# Fitting a minibinder to a DUF4251 domain

The starting design is a helical minibinder of 64 residues, modelled against a DUF4251 domain-containing protein from Odoribacteraceae. Nothing here was measured: all structures and binding effects are computational predictions.

Target sequence: MKNIFLLFLCLASLMFTARAQENRKAKDSGFEKSIALAESNRFLIEVNRAFPLGGKSVDLFSNRGRITVTDSIAKGFLPFFGRAYSSLPGEDGGISFDGKMEKRELKVKEKKKGKHLLYRFSVKGENDTYELFLDITANGSCSLSVRSNRKSQISYEGTISPLPSGTPEH

Starting binder: EKLDYKKYFKNSAAIRFFKFFIDFFGDDFLNDDEIKKYFKKYKSGKIDDEELFNFFYKFIEKNR

The binder's first helix lies across the target's strands, where binder F20, F24 and F25 cover a patch that includes target L118 and F133. Its fourth helix meets the target loops carrying L53, Y85 and Q153. Each round swaps residues in the best binder so far, called the template, and is judged against it.

## The first helix and the strands beneath it

What does A13G, near the start of the first helix, do? Predicted binding is essentially unchanged. The alanine only grazes the target loop at P52, G54 and G55, and glycine stays in similarly light touch with P52 and L53. The lost methyl group apparently contributes little in this setting.

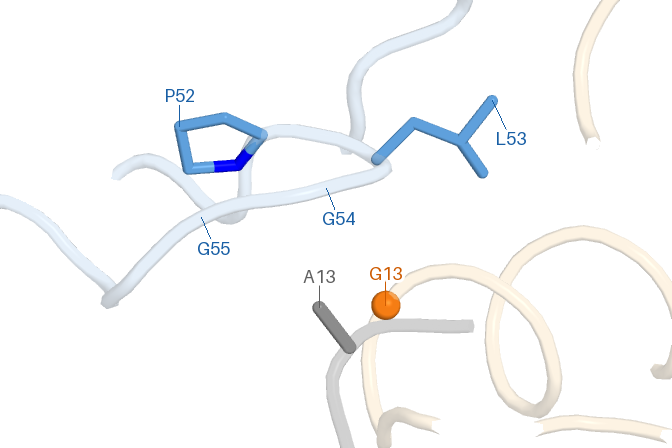
Binder A13G beside target P52, L53, G54 and G55, with the old side chain gray, the new one orange and the target's residues blue. The close-ups each come from a single predicted structure, whose polar contacts are dashed; the description keeps to bonds found in a majority of the models.

How do A14L and F20M fare together? They finish about level in the prediction. Leucine rests on target L53, which alanine hardly reaches. Methionine keeps the old ring's contacts with target S143 and S145, and trades D135 and L144 for F133. The swaps may each be neutral or may cancel.

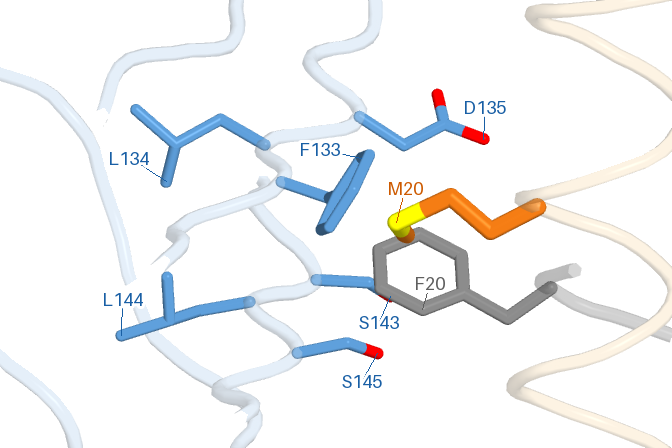
Binder F20M with target F133, D135 and S143 to S145.

What about A13E and F17L, with Y57S in the fourth helix? Again, predicted binding hardly moves. Glutamate reaches target F51, while leucine keeps target Q153 and exchanges I154 for L53 and S155. Serine replaces the tyrosine's broad packing with a hydrogen bond to target R147. The starting design remains the template.

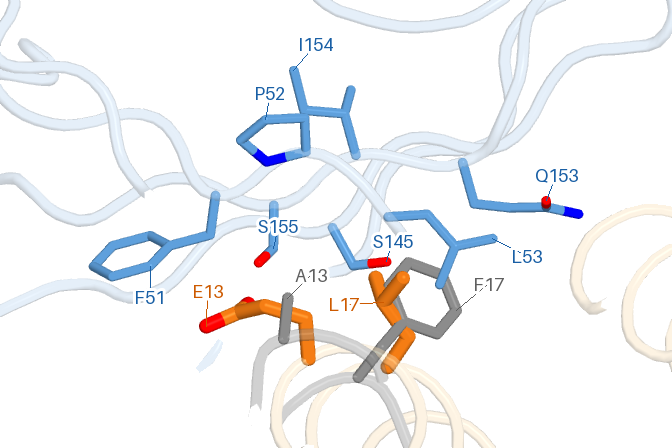
Binder F17L and A13E with target F51, L53, Q153 and S155.

Do R16A and D23N, both in the first helix, make a difference? The pair comes out behind in the prediction, with no reliable placement on the target. In the template, binder R16 lies against target F51, and binder D23 forms a salt bridge with target K111. Alanine shortens one side chain and asparagine neutralizes the other, but their effects cannot be separated.

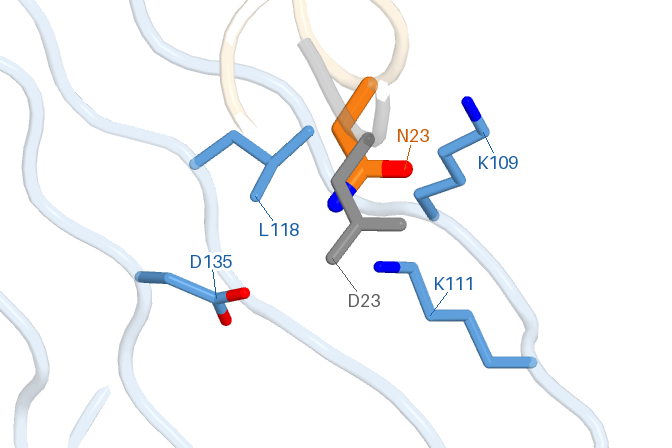
Binder D23N with target K109, K111, L118 and D135.

## The target's loops and the neighboring sheet

What happens with F53Q in the binder's fourth helix? Predicted binding is improved, and this design becomes the template. The phenylalanine lies against target L53 and Q153. Glutamine gives up the leucine contact, but both packs against Q153 and hydrogen-bonds to it. An amide can donate and accept hydrogen bonds, which plausibly suits this polar loop residue better than a ring does.

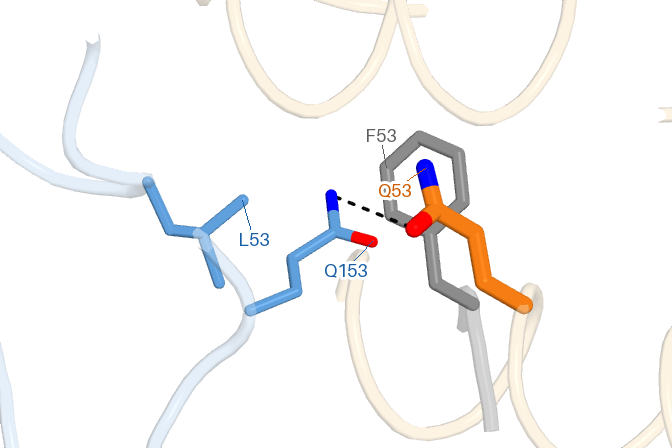
Binder F53Q with target L53 and Q153.

How does A13G behave on this new template? It is inferior by the score. Binder A13 now sits against target L53, whereas glycine only brushes that residue and its neighbors. Binder F17 also loses target F133 and S145. The methyl group seems to have more to do here than in the starting design, so a swap's effect can depend on its background.

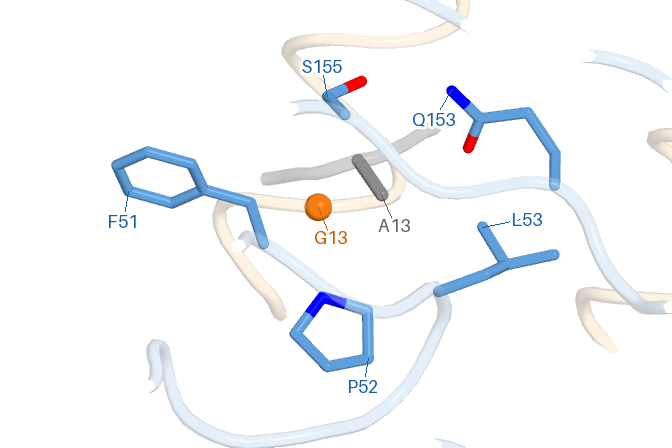
Binder A13G with target F51, P52, L53 and Q153.

What follows from F17M, F20I and F24Y, all along one face of the first helix? Predicted binding is reduced, and the complex cannot be modelled with confidence. The three phenylalanines span the sheet, from target S145 and R147 across F133 to L118 and R120. Changing them together may disturb that whole surface, though no single swap can be blamed.

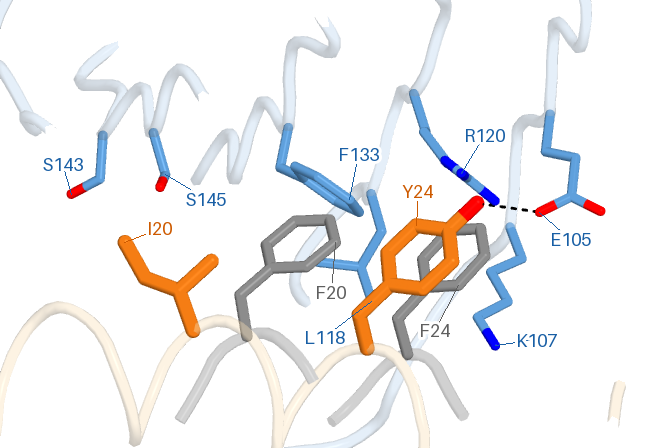
Binder F24Y and F20I with target L118, R120, F133, S143 and S145.

And if F20I is combined with A13G and D23A? This trio comes out ahead in the prediction, and all three swaps pass into the template. The binder shifts: isoleucine sits on target S143, L144 and S145, while binder F24 gains target F133, L134 and a backbone hydrogen bond to K109. Alanine gives up the salt bridge to target K111 but also removes a negative charge near target D135. Glycine makes only glancing contacts. The smaller side chains may let the helix settle differently, and the credit belongs to the set.

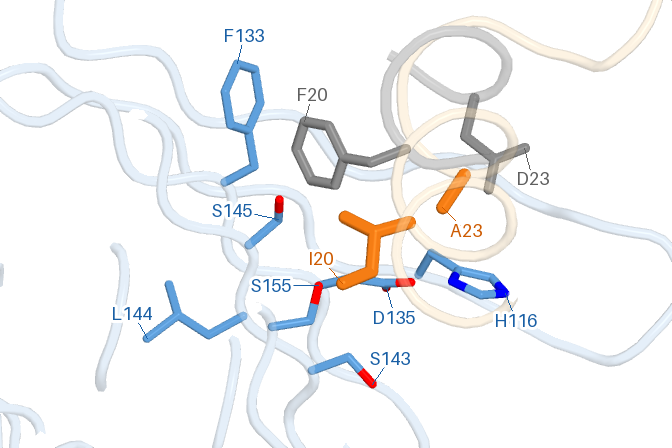
Binder F20I and D23A with target H116, F133, D135 and S143 to S145.

## The rim and the middle of the interface

What do I22L in the first helix and R64Q at the binder's tail bring? The design is superior by the score, so both are kept. Position 22 only skims target K111 with either side chain. Glutamine makes no lasting contact, so the arginine's salt bridge to target E105 goes, along with its like-charge encounter with target R120. Elsewhere, binder N11 gains packing and a backbone-directed hydrogen bond at target G54. Relief of repulsion may help, but neither swap is tested alone.

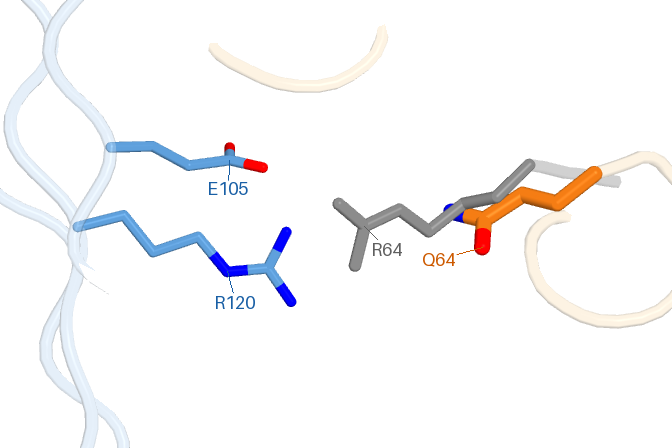
Binder R64Q with target E105 and R120.

Where do R16E, I20L and A23G leave the design? They put it far behind in the prediction. Binder R16 by now forms a salt bridge with target E157. Glutamate still touches target F51, but loses that bridge and brings a negative charge toward an acidic partner. Leucine keeps the isoleucine's contacts, and the backbone hydrogen bond to target K109 passes from binder F24 to the new glycine. The charge reversal is a likely suspect, though it is not isolated.

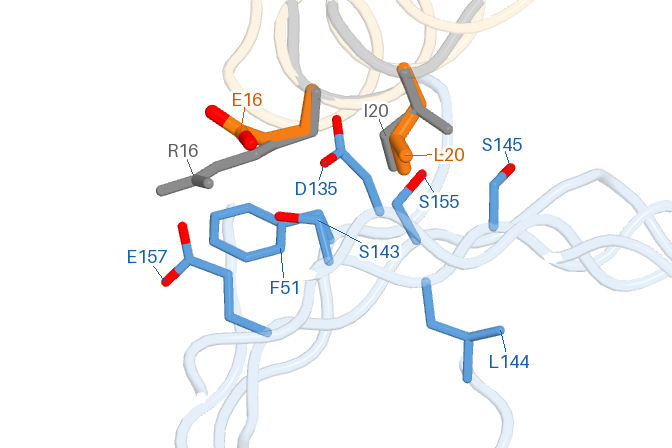
Binder I20L and R16E with target F51, S143 to S145 and E157.

How does A23G do alongside I35V and Q53M? Predicted binding is reduced. Glycine again takes over the bond to target K109 from binder F24, and position 35, in the third helix, has no stable contact before or after. Methionine keeps target L53 but loses the glutamine's contact with target Q153. That loss could contribute, as could glycine's tendency to loosen a helix.

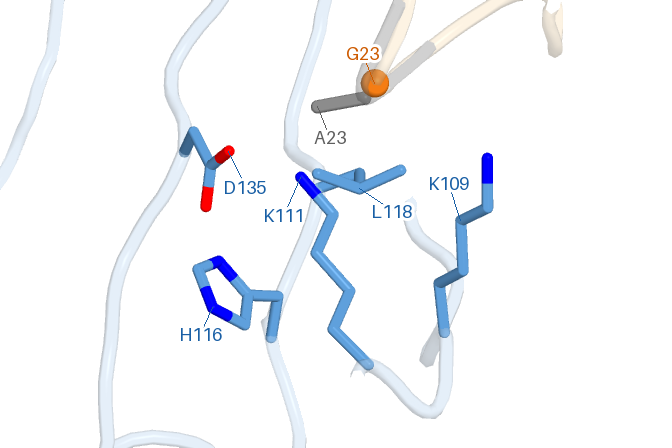
Binder A23G with target K109, K111, H116, L118 and D135.

What does F17M do alone? It is inferior to the template by the score. Methionine retains the ring's contact with target Q153 and adds target L53, while binder E50 loses its hydrogen bond to target Y85. The local contacts do not explain the drop, though a flexible chain may fill this space less well than a rigid ring.

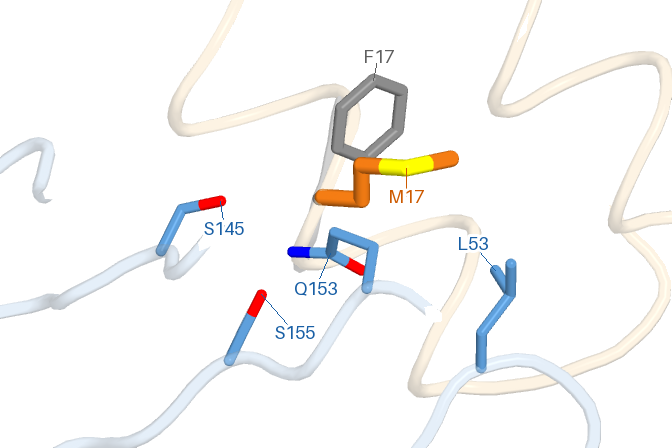
Binder F17M with target L53, S145, Q153 and S155.

What is the effect of R16P by itself? Predicted binding is sharply reduced. Proline still touches target F51 but cannot form the salt bridge with E157, and binder N11 slips off target G54. Proline also lacks the backbone NH that a helix uses for hydrogen bonding, so the cost probably combines a lost charge with a strained helix.

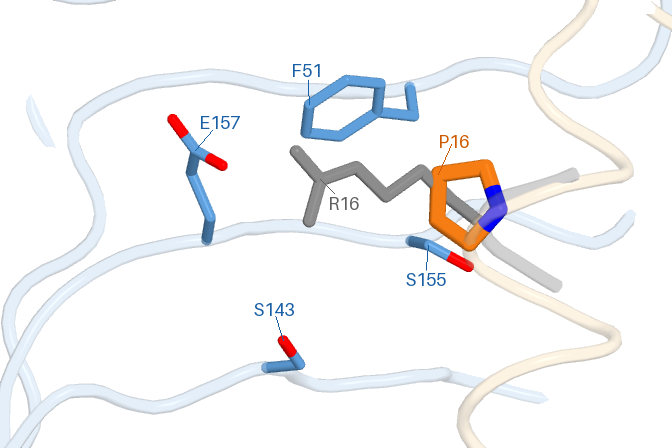
Binder R16P with target F51, S143, S155 and E157.

How do I20G, F25Y and Q53R work out? They fall far behind in the prediction and yield no trustworthy binding arrangement. Glycine removes the side chain that covers target S143 to S145, and tyrosine adds a hydroxyl to the ring that meets target F133. Arginine brings a positive charge to the site by target Q153, not far from target R147. Any of these could be responsible.

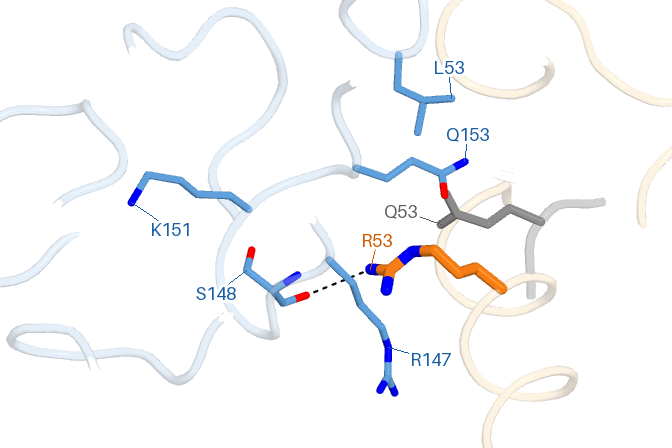
Binder Q53R with target L53, R147, K151 and Q153.

## Around target L53, Q153 and L118

What comes of A14M, early in the first helix? It comes out ahead in the prediction and joins the template. Alanine scarcely reaches target L53 and G54, whereas methionine lies against L53. Binder Q53 also regains its hydrogen bond to target Q153, although binder D49 leaves target L53 and binder N11 loses its bond to G54. A longer nonpolar chain plausibly covers the loop's leucine better. The earlier A14L made this contact too without a net gain, but it came paired with F20M on another template.

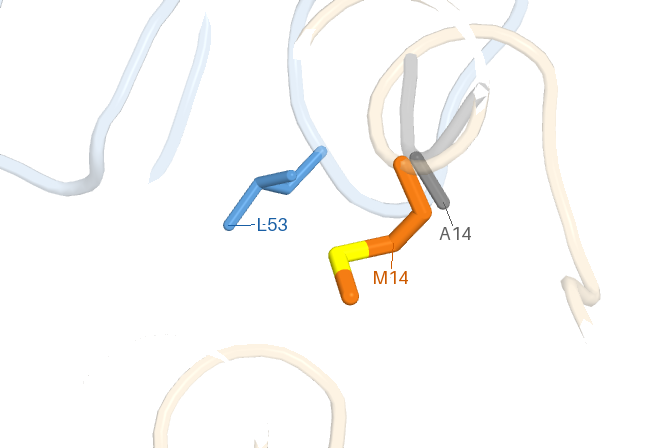
Binder A14M with target L53.

How does F17M fare with that methionine nearby? Predicted binding is reduced once more. Both old and new side chains contact target Q153, and the small changes elsewhere, including binder Q53 leaving target L53, offer no clear explanation. The same result on two templates suggests that position 17 prefers the ring to methionine.

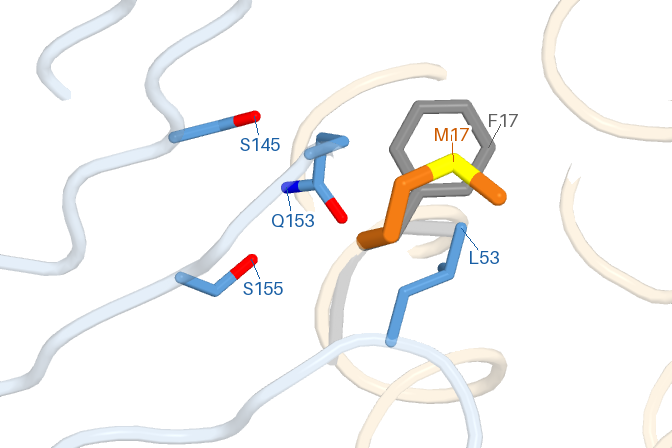
Binder F17M with target L53, S145, Q153 and S155.

What if R16P, F17M and F24Y arrive together? The design is far inferior by the score. Proline forfeits the salt bridge to target E157, and methionine makes only faint contact around target Q153. Tyrosine keeps target K109 and L118 but loses Y119, R120, F133 and L134, and binder F25 also leaves target F133. Since R16P and F17M each cost something alone, this says little about tyrosine.

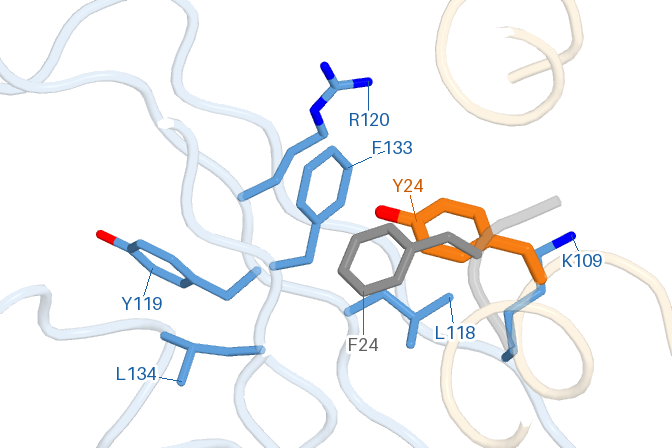
Binder F24Y with target K109, L118, Y119, R120, F133 and L134.

So what does F24Y do on its own? Predicted binding is about unchanged, and the template keeps phenylalanine. Tyrosine preserves the backbone bond to target K109 and the packing on L118, R120, F133 and L134. Its hydroxyl can be accommodated, with hydrogen bonds forming to the backbone of target Y119 and L134. These may only repay the cost of taking a polar group out of water.

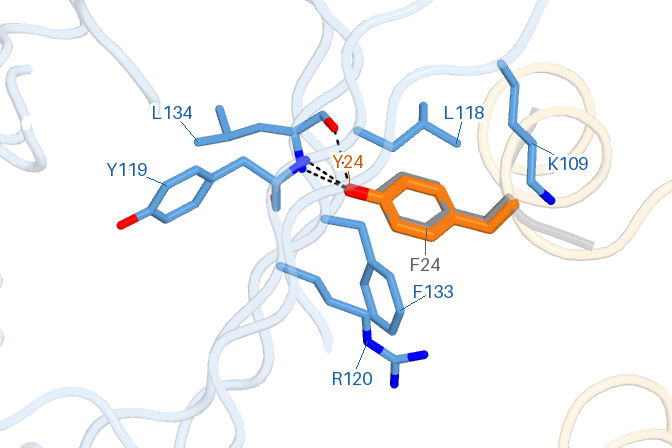
Binder F24Y with target K109, L118, Y119, R120, F133 and L134.

And what about F24L at the same position? It comes out behind in the prediction. Leucine touches target L118 and D135, but loses Y119, R120, F133, L134 and the backbone bond to K109. With tyrosine tolerated and leucine costly, this site appears to need the reach and flat face of an aromatic ring.

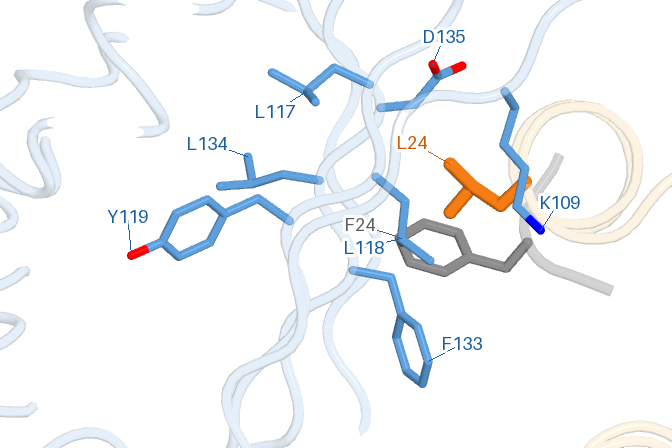
Binder F24L with target K109, L118, Y119, F133, L134 and D135.

## What this target wants from a binder

The best design overall carries A13G, A14M, F20I, I22L, D23A, F53Q and R64Q. It is far ahead of the start in the prediction, and its interface is modelled with confidence.

Final binder: EKLDYKKYFKNSGMIRFFKIFLAFFGDDFLNDDEIKKYFKKYKSGKIDDEELQNFFYKFIEKNQ

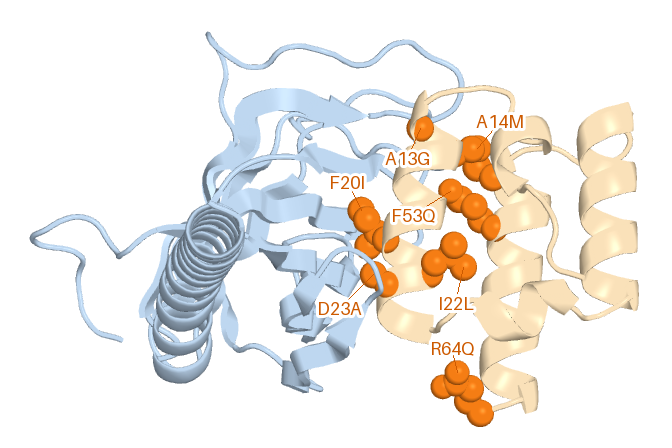
The whole final complex, with the target pale blue, the binder pale orange and the side chains that differ from the start as orange spheres.

On the target's sheet, the predictions favor an aromatic ring at binder position 24, spanning target L118, R120, F133 and L134, with binder F25 also on F133. They favor arginine at 16, which lies on target F51 and pairs with E157. Isoleucine at 20 covers target S143 to S145, though its support comes only in combination with G13 and A23. Likewise, the uncharged Q64 is supported only together with L22.

At the target's loops, the predictions favor methionine at binder position 14 against target L53, and both phenylalanine at 17 and a hydrogen-bonding glutamine at 53 against target Q153. Binder N11, E50 and Y57 complete the interface at target G54, Y85 and R147, respectively.

The clearest things to avoid, by these predictions, are proline at binder position 16, methionine at 17 and leucine at 24. Alanine or glutamate at 16, glycine at 20 or 23, and methionine or arginine at 53 also deserve caution, although they appear only in combinations that fell behind.